Interviewer: The target is a DUF4274 domain-containing protein from Bacillales: MKFKQLEAIQLLIEYGVKLDSPQGIQASAWNAARRDPAIADMLLGTKGSVRLQLTEEEQAVVDEILYEESSAKAAAKIRGLDSAVLLHAVVNGYNWDDSPEPMLAACEHPACAEITLLDMVDLLDADYWLEMEEDEVNRSEDGPGYRRLAELLRVQCPIS

The starting minibinder is: GLREIDRDTENAIKEARKDPRYSPEEIRAMQNAYLDMREAYLLYKRYGLSPEEKRPLARELREAVMEEIRRDGGRLAGQIRYFLERFIRELLR

A model of the two together, with the target as the first chain:
Amino acid sequence: MKFKQLEAIQLLIEYGVKLDSPQGIQASAWNAARRDPAIADMLLGTKGSVRLQLTEEEQAVVDEILYEESSAKAAAKIRGLDSAVLLHAVVNGYNWDDSPEPMLAACEHPACAEITLLDMVDLLDADYWLEMEEDEVNRSEDGPGYRRLAELLRVQCPIS
Amino acid sequence: GLREIDRDTENAIKEARKDPRYSPEEIRAMQNAYLDMREAYLLYKRYGLSPEEKRPLARELREAVMEEIRRDGGRLAGQIRYFLERFIRELLR
Repeated sequence: MKFKQLEAIQLLIEYGVKLDSPQGIQASAWNAARRDPAIADMLLGTKGSVRLQLTEEEQAVVDEILYEESSAKAAAKIRGLDSAVLLHAVVNGYNWDDSPEPMLAACEHPACAEITLLDMVDLLDADYWLEMEEDEVNRSEDGPGYRRLAELLRVQCPIS
Repeated sequence: GLREIDRDTENAIKEARKDPRYSPEEIRAMQNAYLDMREAYLLYKRYGLSPEEKRPLARELREAVMEEIRRDGGRLAGQIRYFLERFIRELLR
């Protein structure tokens, strides 16, 4: 058990060290991952964290979502995405102190890869929301939305 | 904790984007450093890291972020390093 975790971390560190090396075959695989969440899941989850090198146009799309002041407009932009890679970039760049509405849209998106959902579980701290007393959840305006997101993620992600 | 540092860093990026002094390359460098730190946070959160595992993670994170700073950090280099060092200190605690 410890050796498998250490090996996964070592692979992620190695790929992180090679942030400027995803070219050739890796670039072609990332292009395929944009349209196929199963390929995105494989590359994002099994090869560690090779940083995606988004085009300037792709980064602009992600930035328009991440820095959109209206949560309803941000959620609508997320629903309009057709790329597992861009969804992943949005989820991984999202400020999780903000409204749950855009992340609810991401969670429900058909192109959302499994590793992206697992990242949401960890970024949200889903168990914290699932274990919280209902009166505490209701003390903040966004609490009920984050509790609902945690419930949806629990259903969509395999229990480990 | 690490969760707070992660959130403070994203808020700092939001503020930097509003400031016309910073170039798109500087903003991108800070965003890239933030994503490196978030990736390390996800490893920490998802796995129970021992001190033996945390040290190489911290070393690799520092190298990646310092490369972003050297490449395009510009006027944001100090802020990027500030958040990196806060993150590493908390990770290795």

Designer: All structures and binding outcomes here are computed predictions, not measurements.

Interviewer: Does R38K weaken or strengthen the binder's association with the target?

Designer: It is predicted to weaken it. R38, on binder helix 2, hydrogen-bonds to the backbone of target N92 and Y94 and rests against N92 and L123. Lysine keeps these contacts, though the binder shifts, so they don't explain the loss. The starting design remains the template, the best so far, on which each trial builds.

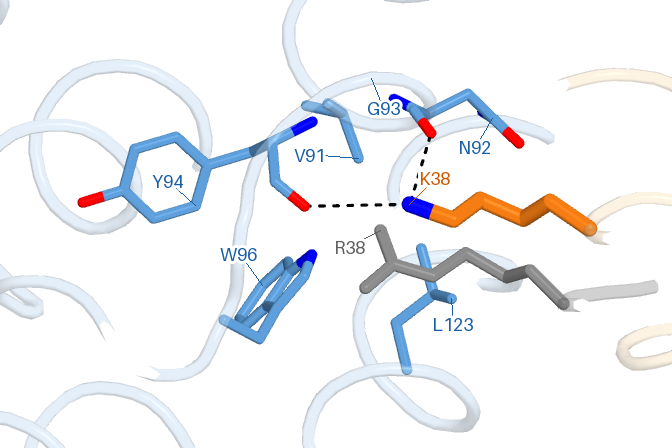
R38K beside target N92, Y94 and L123, with the old side chain gray, the new one orange and target residues blue. Only one of the repeated predictions is pictured each time, with dashes for its possible hydrogen bonds; only those that persist from model to model count as bonds in the text.

Interviewer: Does K14Q+R38K bind more tightly or more loosely than the template?

Designer: Far more loosely in the prediction, with no reliable placement. K14, on binder helix 1, lies against target Y67 and forms a salt bridge with D98. Since R38K alone costs less, removing that positive charge probably adds to the damage.

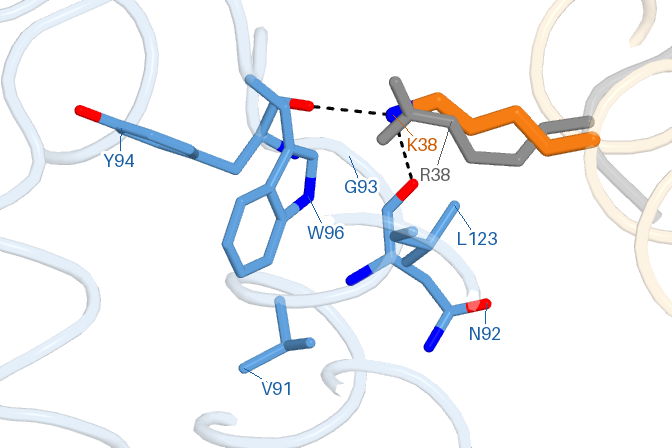
R38K with target N92, G93 and Y94.

Interviewer: Good or bad for binding: E39D+Y47F?

Designer: Bad, as modelled. Binder E39 only grazes target S49, and Y47 has no lasting partner. The new aspartate meets target R51 and the phenylalanine meets target K47, but binder R7 loses its salt bridge to target D97. That loss may outweigh the gains.

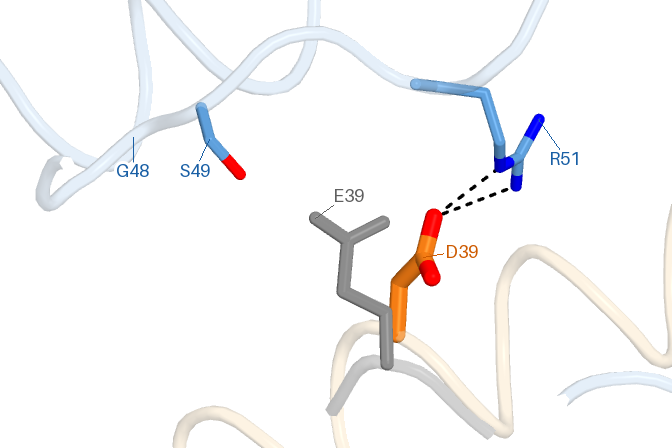
E39D with target G48, S49 and R51.

Interviewer: Does R38K+E39N weaken or strengthen the association?

Designer: It weakens the predicted association. The lysine bonds to the backbone of target N92 but no longer Y94, and the asparagine only brushes target L52 and N92. The binder moves, and its K45 loses a salt bridge to target D125.

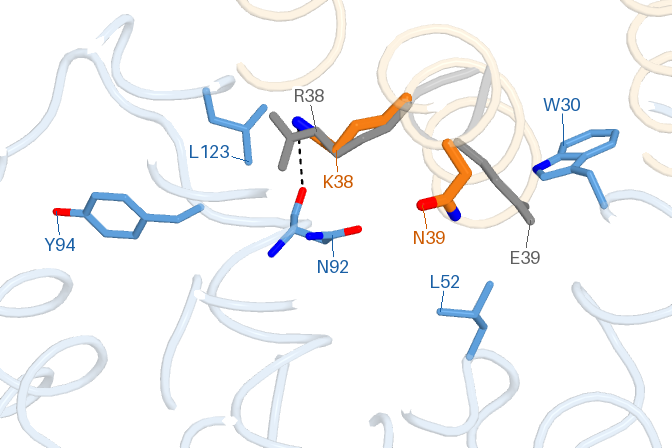
R38K+E39N near target L52, N92, Y94 and L123, with the old binder laid onto the new pose.

Interviewer: Is binding tighter or looser with Y41M?

Designer: Neither; it is expected to bind about as well, so the template stays. Tyrosine sits against target L123, which methionine scarcely reaches, while binder R3 gains contact with target D125. The ring seems dispensable.

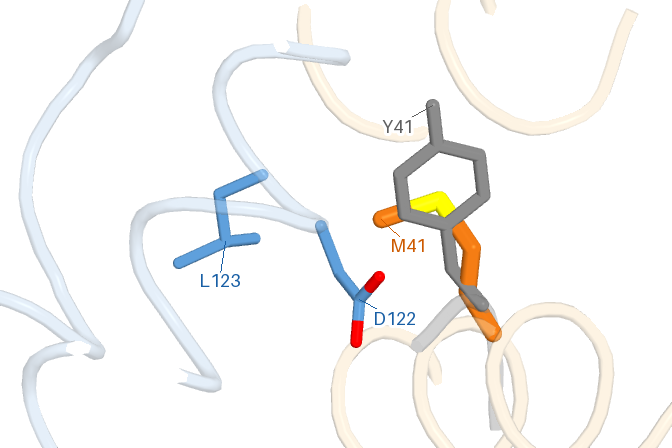
Y41M with target D122 and L123.

Interviewer: Is R17P+R38K good or bad for binding?

Designer: Very bad, by prediction, leaving no dependable bound arrangement. Binder R17 normally leans on target Y67. Proline removes that side chain and may distort helix 1, which could explain why the pair fares worse than R38K alone.

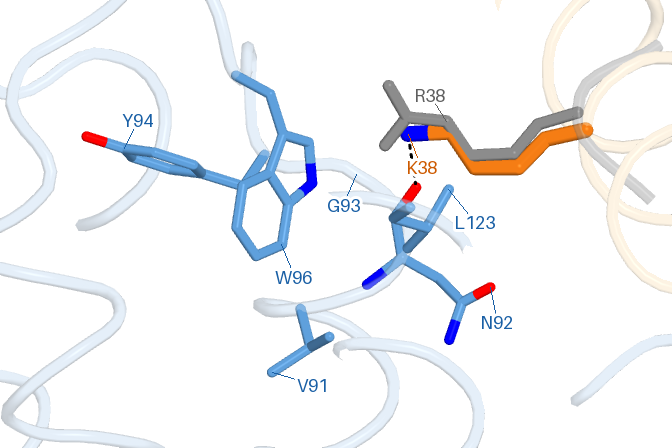
R38K with target N92, Y94 and W96.

Interviewer: Does N32E weaken or strengthen the association?

Designer: It weakens it in the model. Binder N32 makes a backbone hydrogen bond with target R51. Glutamate might seem a natural partner for arginine, but the binder shifts and the new residue finds no stable contact.

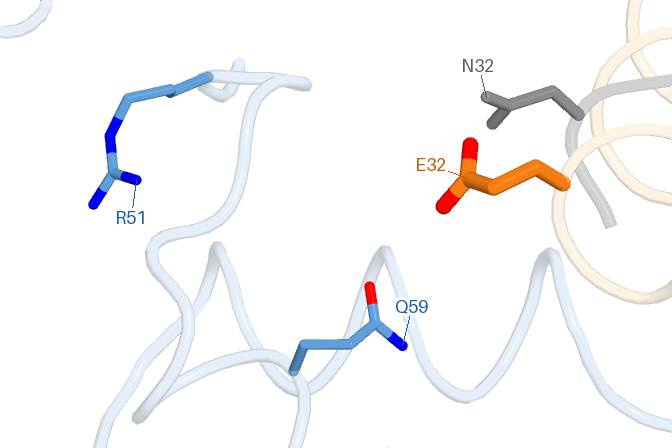
N32E with target R51 and Q59.

Interviewer: Does N11E+N32W+E60H bind more tightly or more loosely?

Designer: Much more loosely, as predicted, and its position is uncertain. In the template, binder N11 hydrogen-bonds to target N95 and binder N32 to target R51, while E60 on helix 3 has no regular partner. Negative charge near target D97 or tryptophan's bulk could be responsible, but the trial cannot separate them.

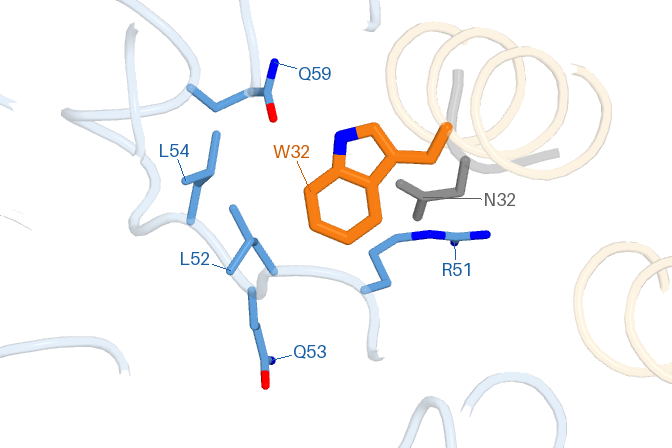
N32W near target R51, L52 and Q59, with the variant laid onto the earlier design's pose.

Interviewer: Good or bad: N32H+Y34I+L42F?

Designer: Very bad for predicted binding, with no convincing complex. All three are on binder helix 2. N32 loses the asparagine that meets target R51, Y34 the ring that skims target N92, G93 and Y94, and L42 the leucine that fits against target D119 and L123. Phenylalanine may crowd that spot, though no single change can be blamed.

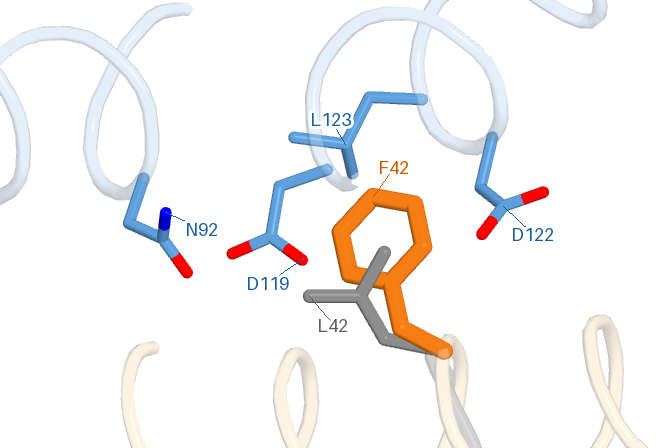
L42F near target D119, D122 and L123, with the variant laid onto the earlier design's pose.

Interviewer: Does I13F+K14R+E60Y weaken or strengthen the association?

Designer: It greatly weakens the computed association, leaving the new contacts unresolved. Binder I13 lightly touches target Y67, and binder K14 lies against the same ring. Arginine preserves the charge, so crowding there is plausible, but an effect of E60Y cannot be excluded.

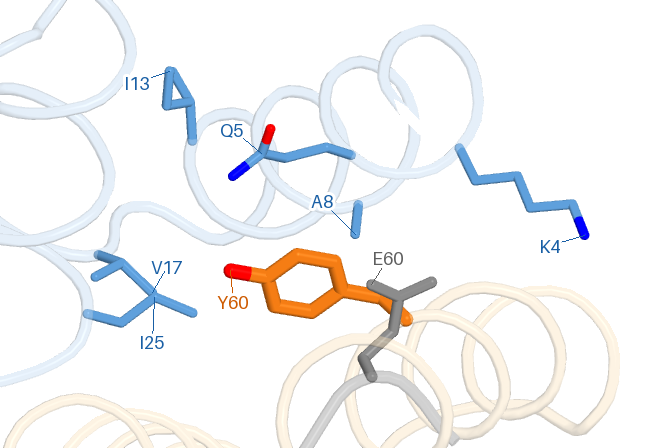
E60Y with target K4, Q5 and A8.

Interviewer: Is Y41L+R46N+G48T tighter or looser than the template?

Designer: Far looser, the model suggests, with no trustworthy placement. Binder R46 forms salt bridges with target D119 and D122 and bonds to the backbone of L118. Short, neutral asparagine cannot replace those bridges. That is a likely cause, though altering binder Y41 or the flexible loop residue G48 may contribute.

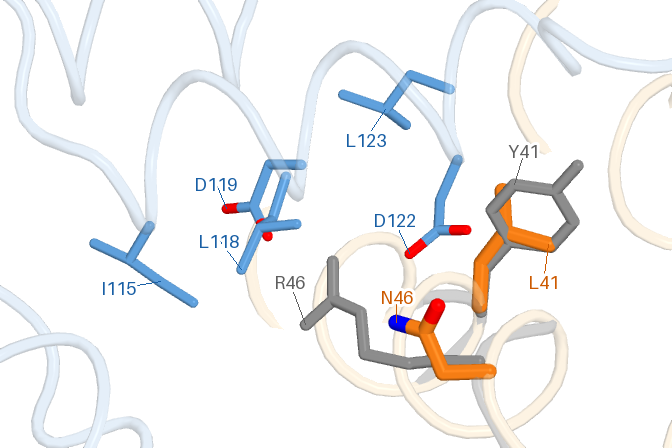
R46N+Y41L near target L118, D119, D122 and L123, with the variant laid onto the earlier design's pose.

Interviewer: Good or bad for binding: L42R?

Designer: Very bad; the prediction no longer settles on a complex. Leucine nestles against target D119 and L123. Despite the acidic residues nearby, this position appears to need a compact nonpolar side chain, which also fits the result of the trial containing L42F.

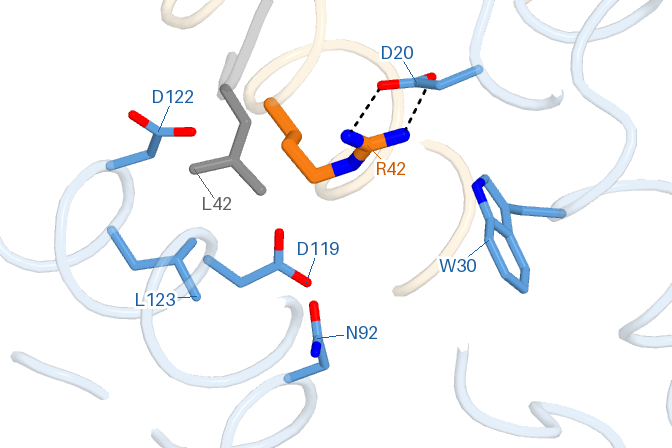
L42R with target D119, D122 and L123.

Interviewer: Does Y34R weaken or strengthen the association?

Designer: It strengthens the predicted association and becomes the template. Where tyrosine only skims the target, arginine hydrogen-bonds to the backbone of G93 and Y94, probably because its long side chain brings donors to exposed carbonyls. Binder E10 also gains packing and a hydrogen bond with target Y67, while binder N11 loses its bond to target N95.

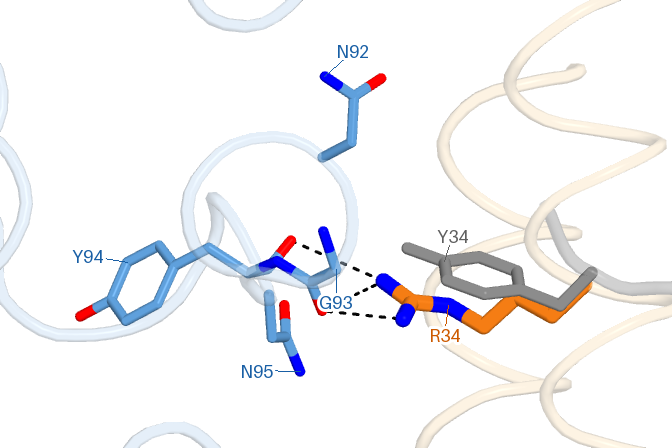
Y34R with target N92, G93, Y94 and N95.

Interviewer: Does E10M+R34S bind more tightly or more loosely than that template?

Designer: More tightly, as modelled, so both changes carry forward. Serine gives up arginine's backbone bonds, and methionine keeps contact with target N95, but neither it nor binder K14 now meets target Y67. The binder shifts, its N11 bonding to target N95 and D97 and its L42 reaching target D122. Those gains, or shedding negative charge near an acidic loop, may outweigh the losses.

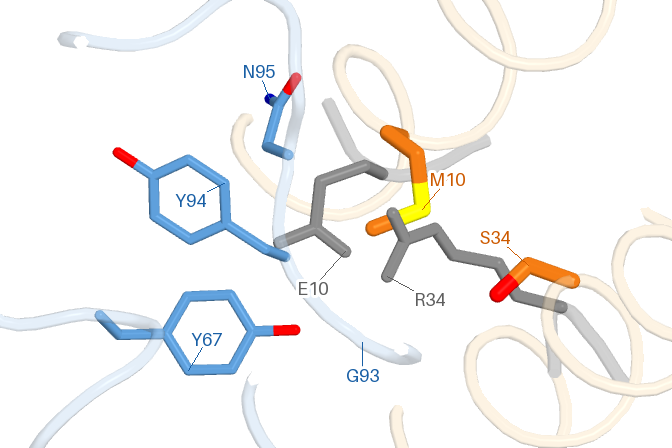
E10M+R34S with target Y67, G93, Y94 and N95.

Interviewer: Good or bad: M10F+S34R+L43I?

Designer: Good, by prediction, and this becomes the template. Phenylalanine spreads across target L66, Y67 and N95, arginine restores the backbone bonds to G93 and Y94, and isoleucine, like leucine, has no steady partner. Binder K14 regains target Y67 and pairs with E69, and binder R3 bonds to target W96's backbone. The contacts just gained by binder N11 and L42 disappear. The ring and the arginine plausibly both help, but neither is isolated here.

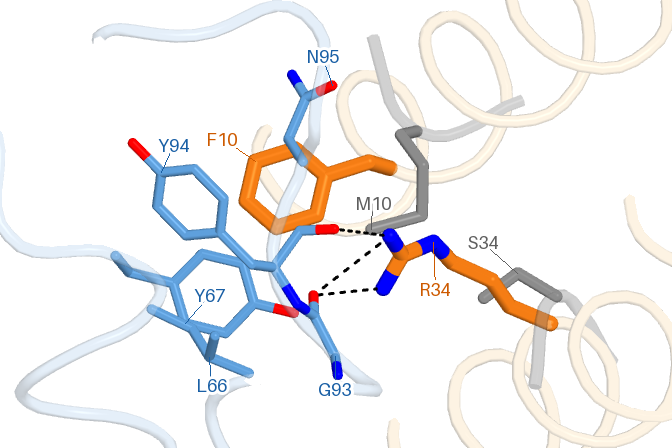
M10F+S34R with target L66, Y67, G93, Y94 and N95.

Interviewer: Does R38N weaken or strengthen the association?

Designer: Neither, in the prediction, so the template keeps R38. Asparagine retains the backbone bond to target N92 but loses Y94 and L123. In possible compensation, binder Y41 bonds to target D122's backbone and binder R46 settles against that residue. Arginine therefore seems replaceable in this template.

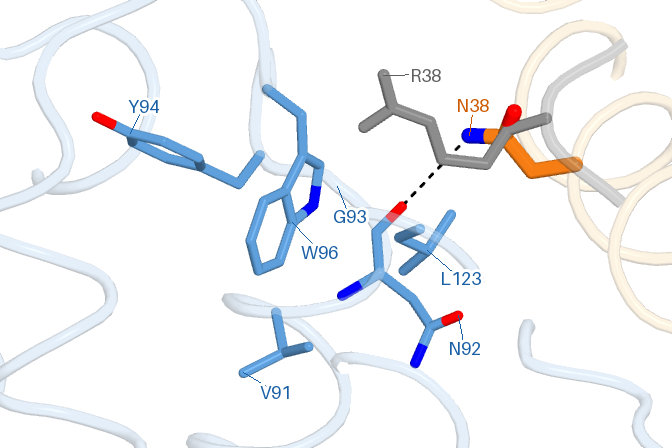
R38N with target N92, Y94 and L123.

Interviewer: Which design is best overall?

Designer: The one carrying E10F+Y34R+L43I, predicted to bind far better than the start: GLREIDRDTFNAIKEARKDPRYSPEEIRAMQNARLDMREAYLIYKRYGLSPEEKRPLARELREAVMEEIRRDGGRLAGQIRYFLERFIRELLR

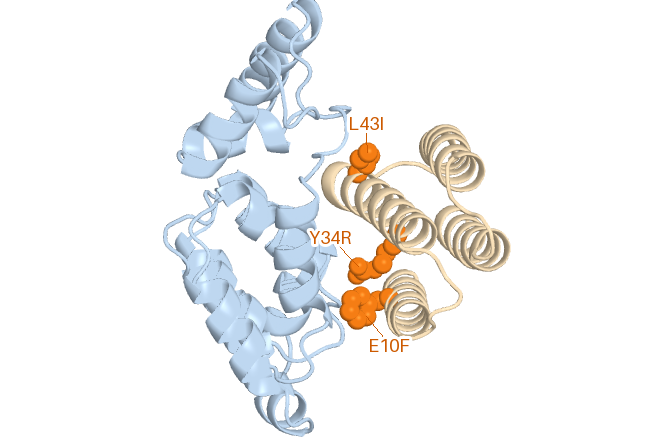
The final complex, with the target pale blue, the binder pale orange and side chains that differ from the start as orange spheres.

Interviewer: What does this target want from a binder?

Designer: On binder helix 1, the predictions favor an aromatic side chain at position 10, against target L66, Y67 and N95. Around it, positively charged R7, K14 and R17 pair with target D97, E69 and D63.

On helix 2, they favor hydrogen-bond donors at 34 and 38 for the target backbone from N92 to Y94. The best design has arginine at both, though serine at 34 and asparagine at 38 are tolerated in some settings. Leucine at 42 covers target L123, binder K45 and R46 meet the target's acidic D119, D122 and D125, and binder D36 pairs with target R51. Position 41 accepts tyrosine or methionine.

They disfavor arginine at binder position 42, glutamate at 32 and lysine at 38. Proline at 17 and replacing K14 or R46 also look risky, though that evidence comes only from combined changes.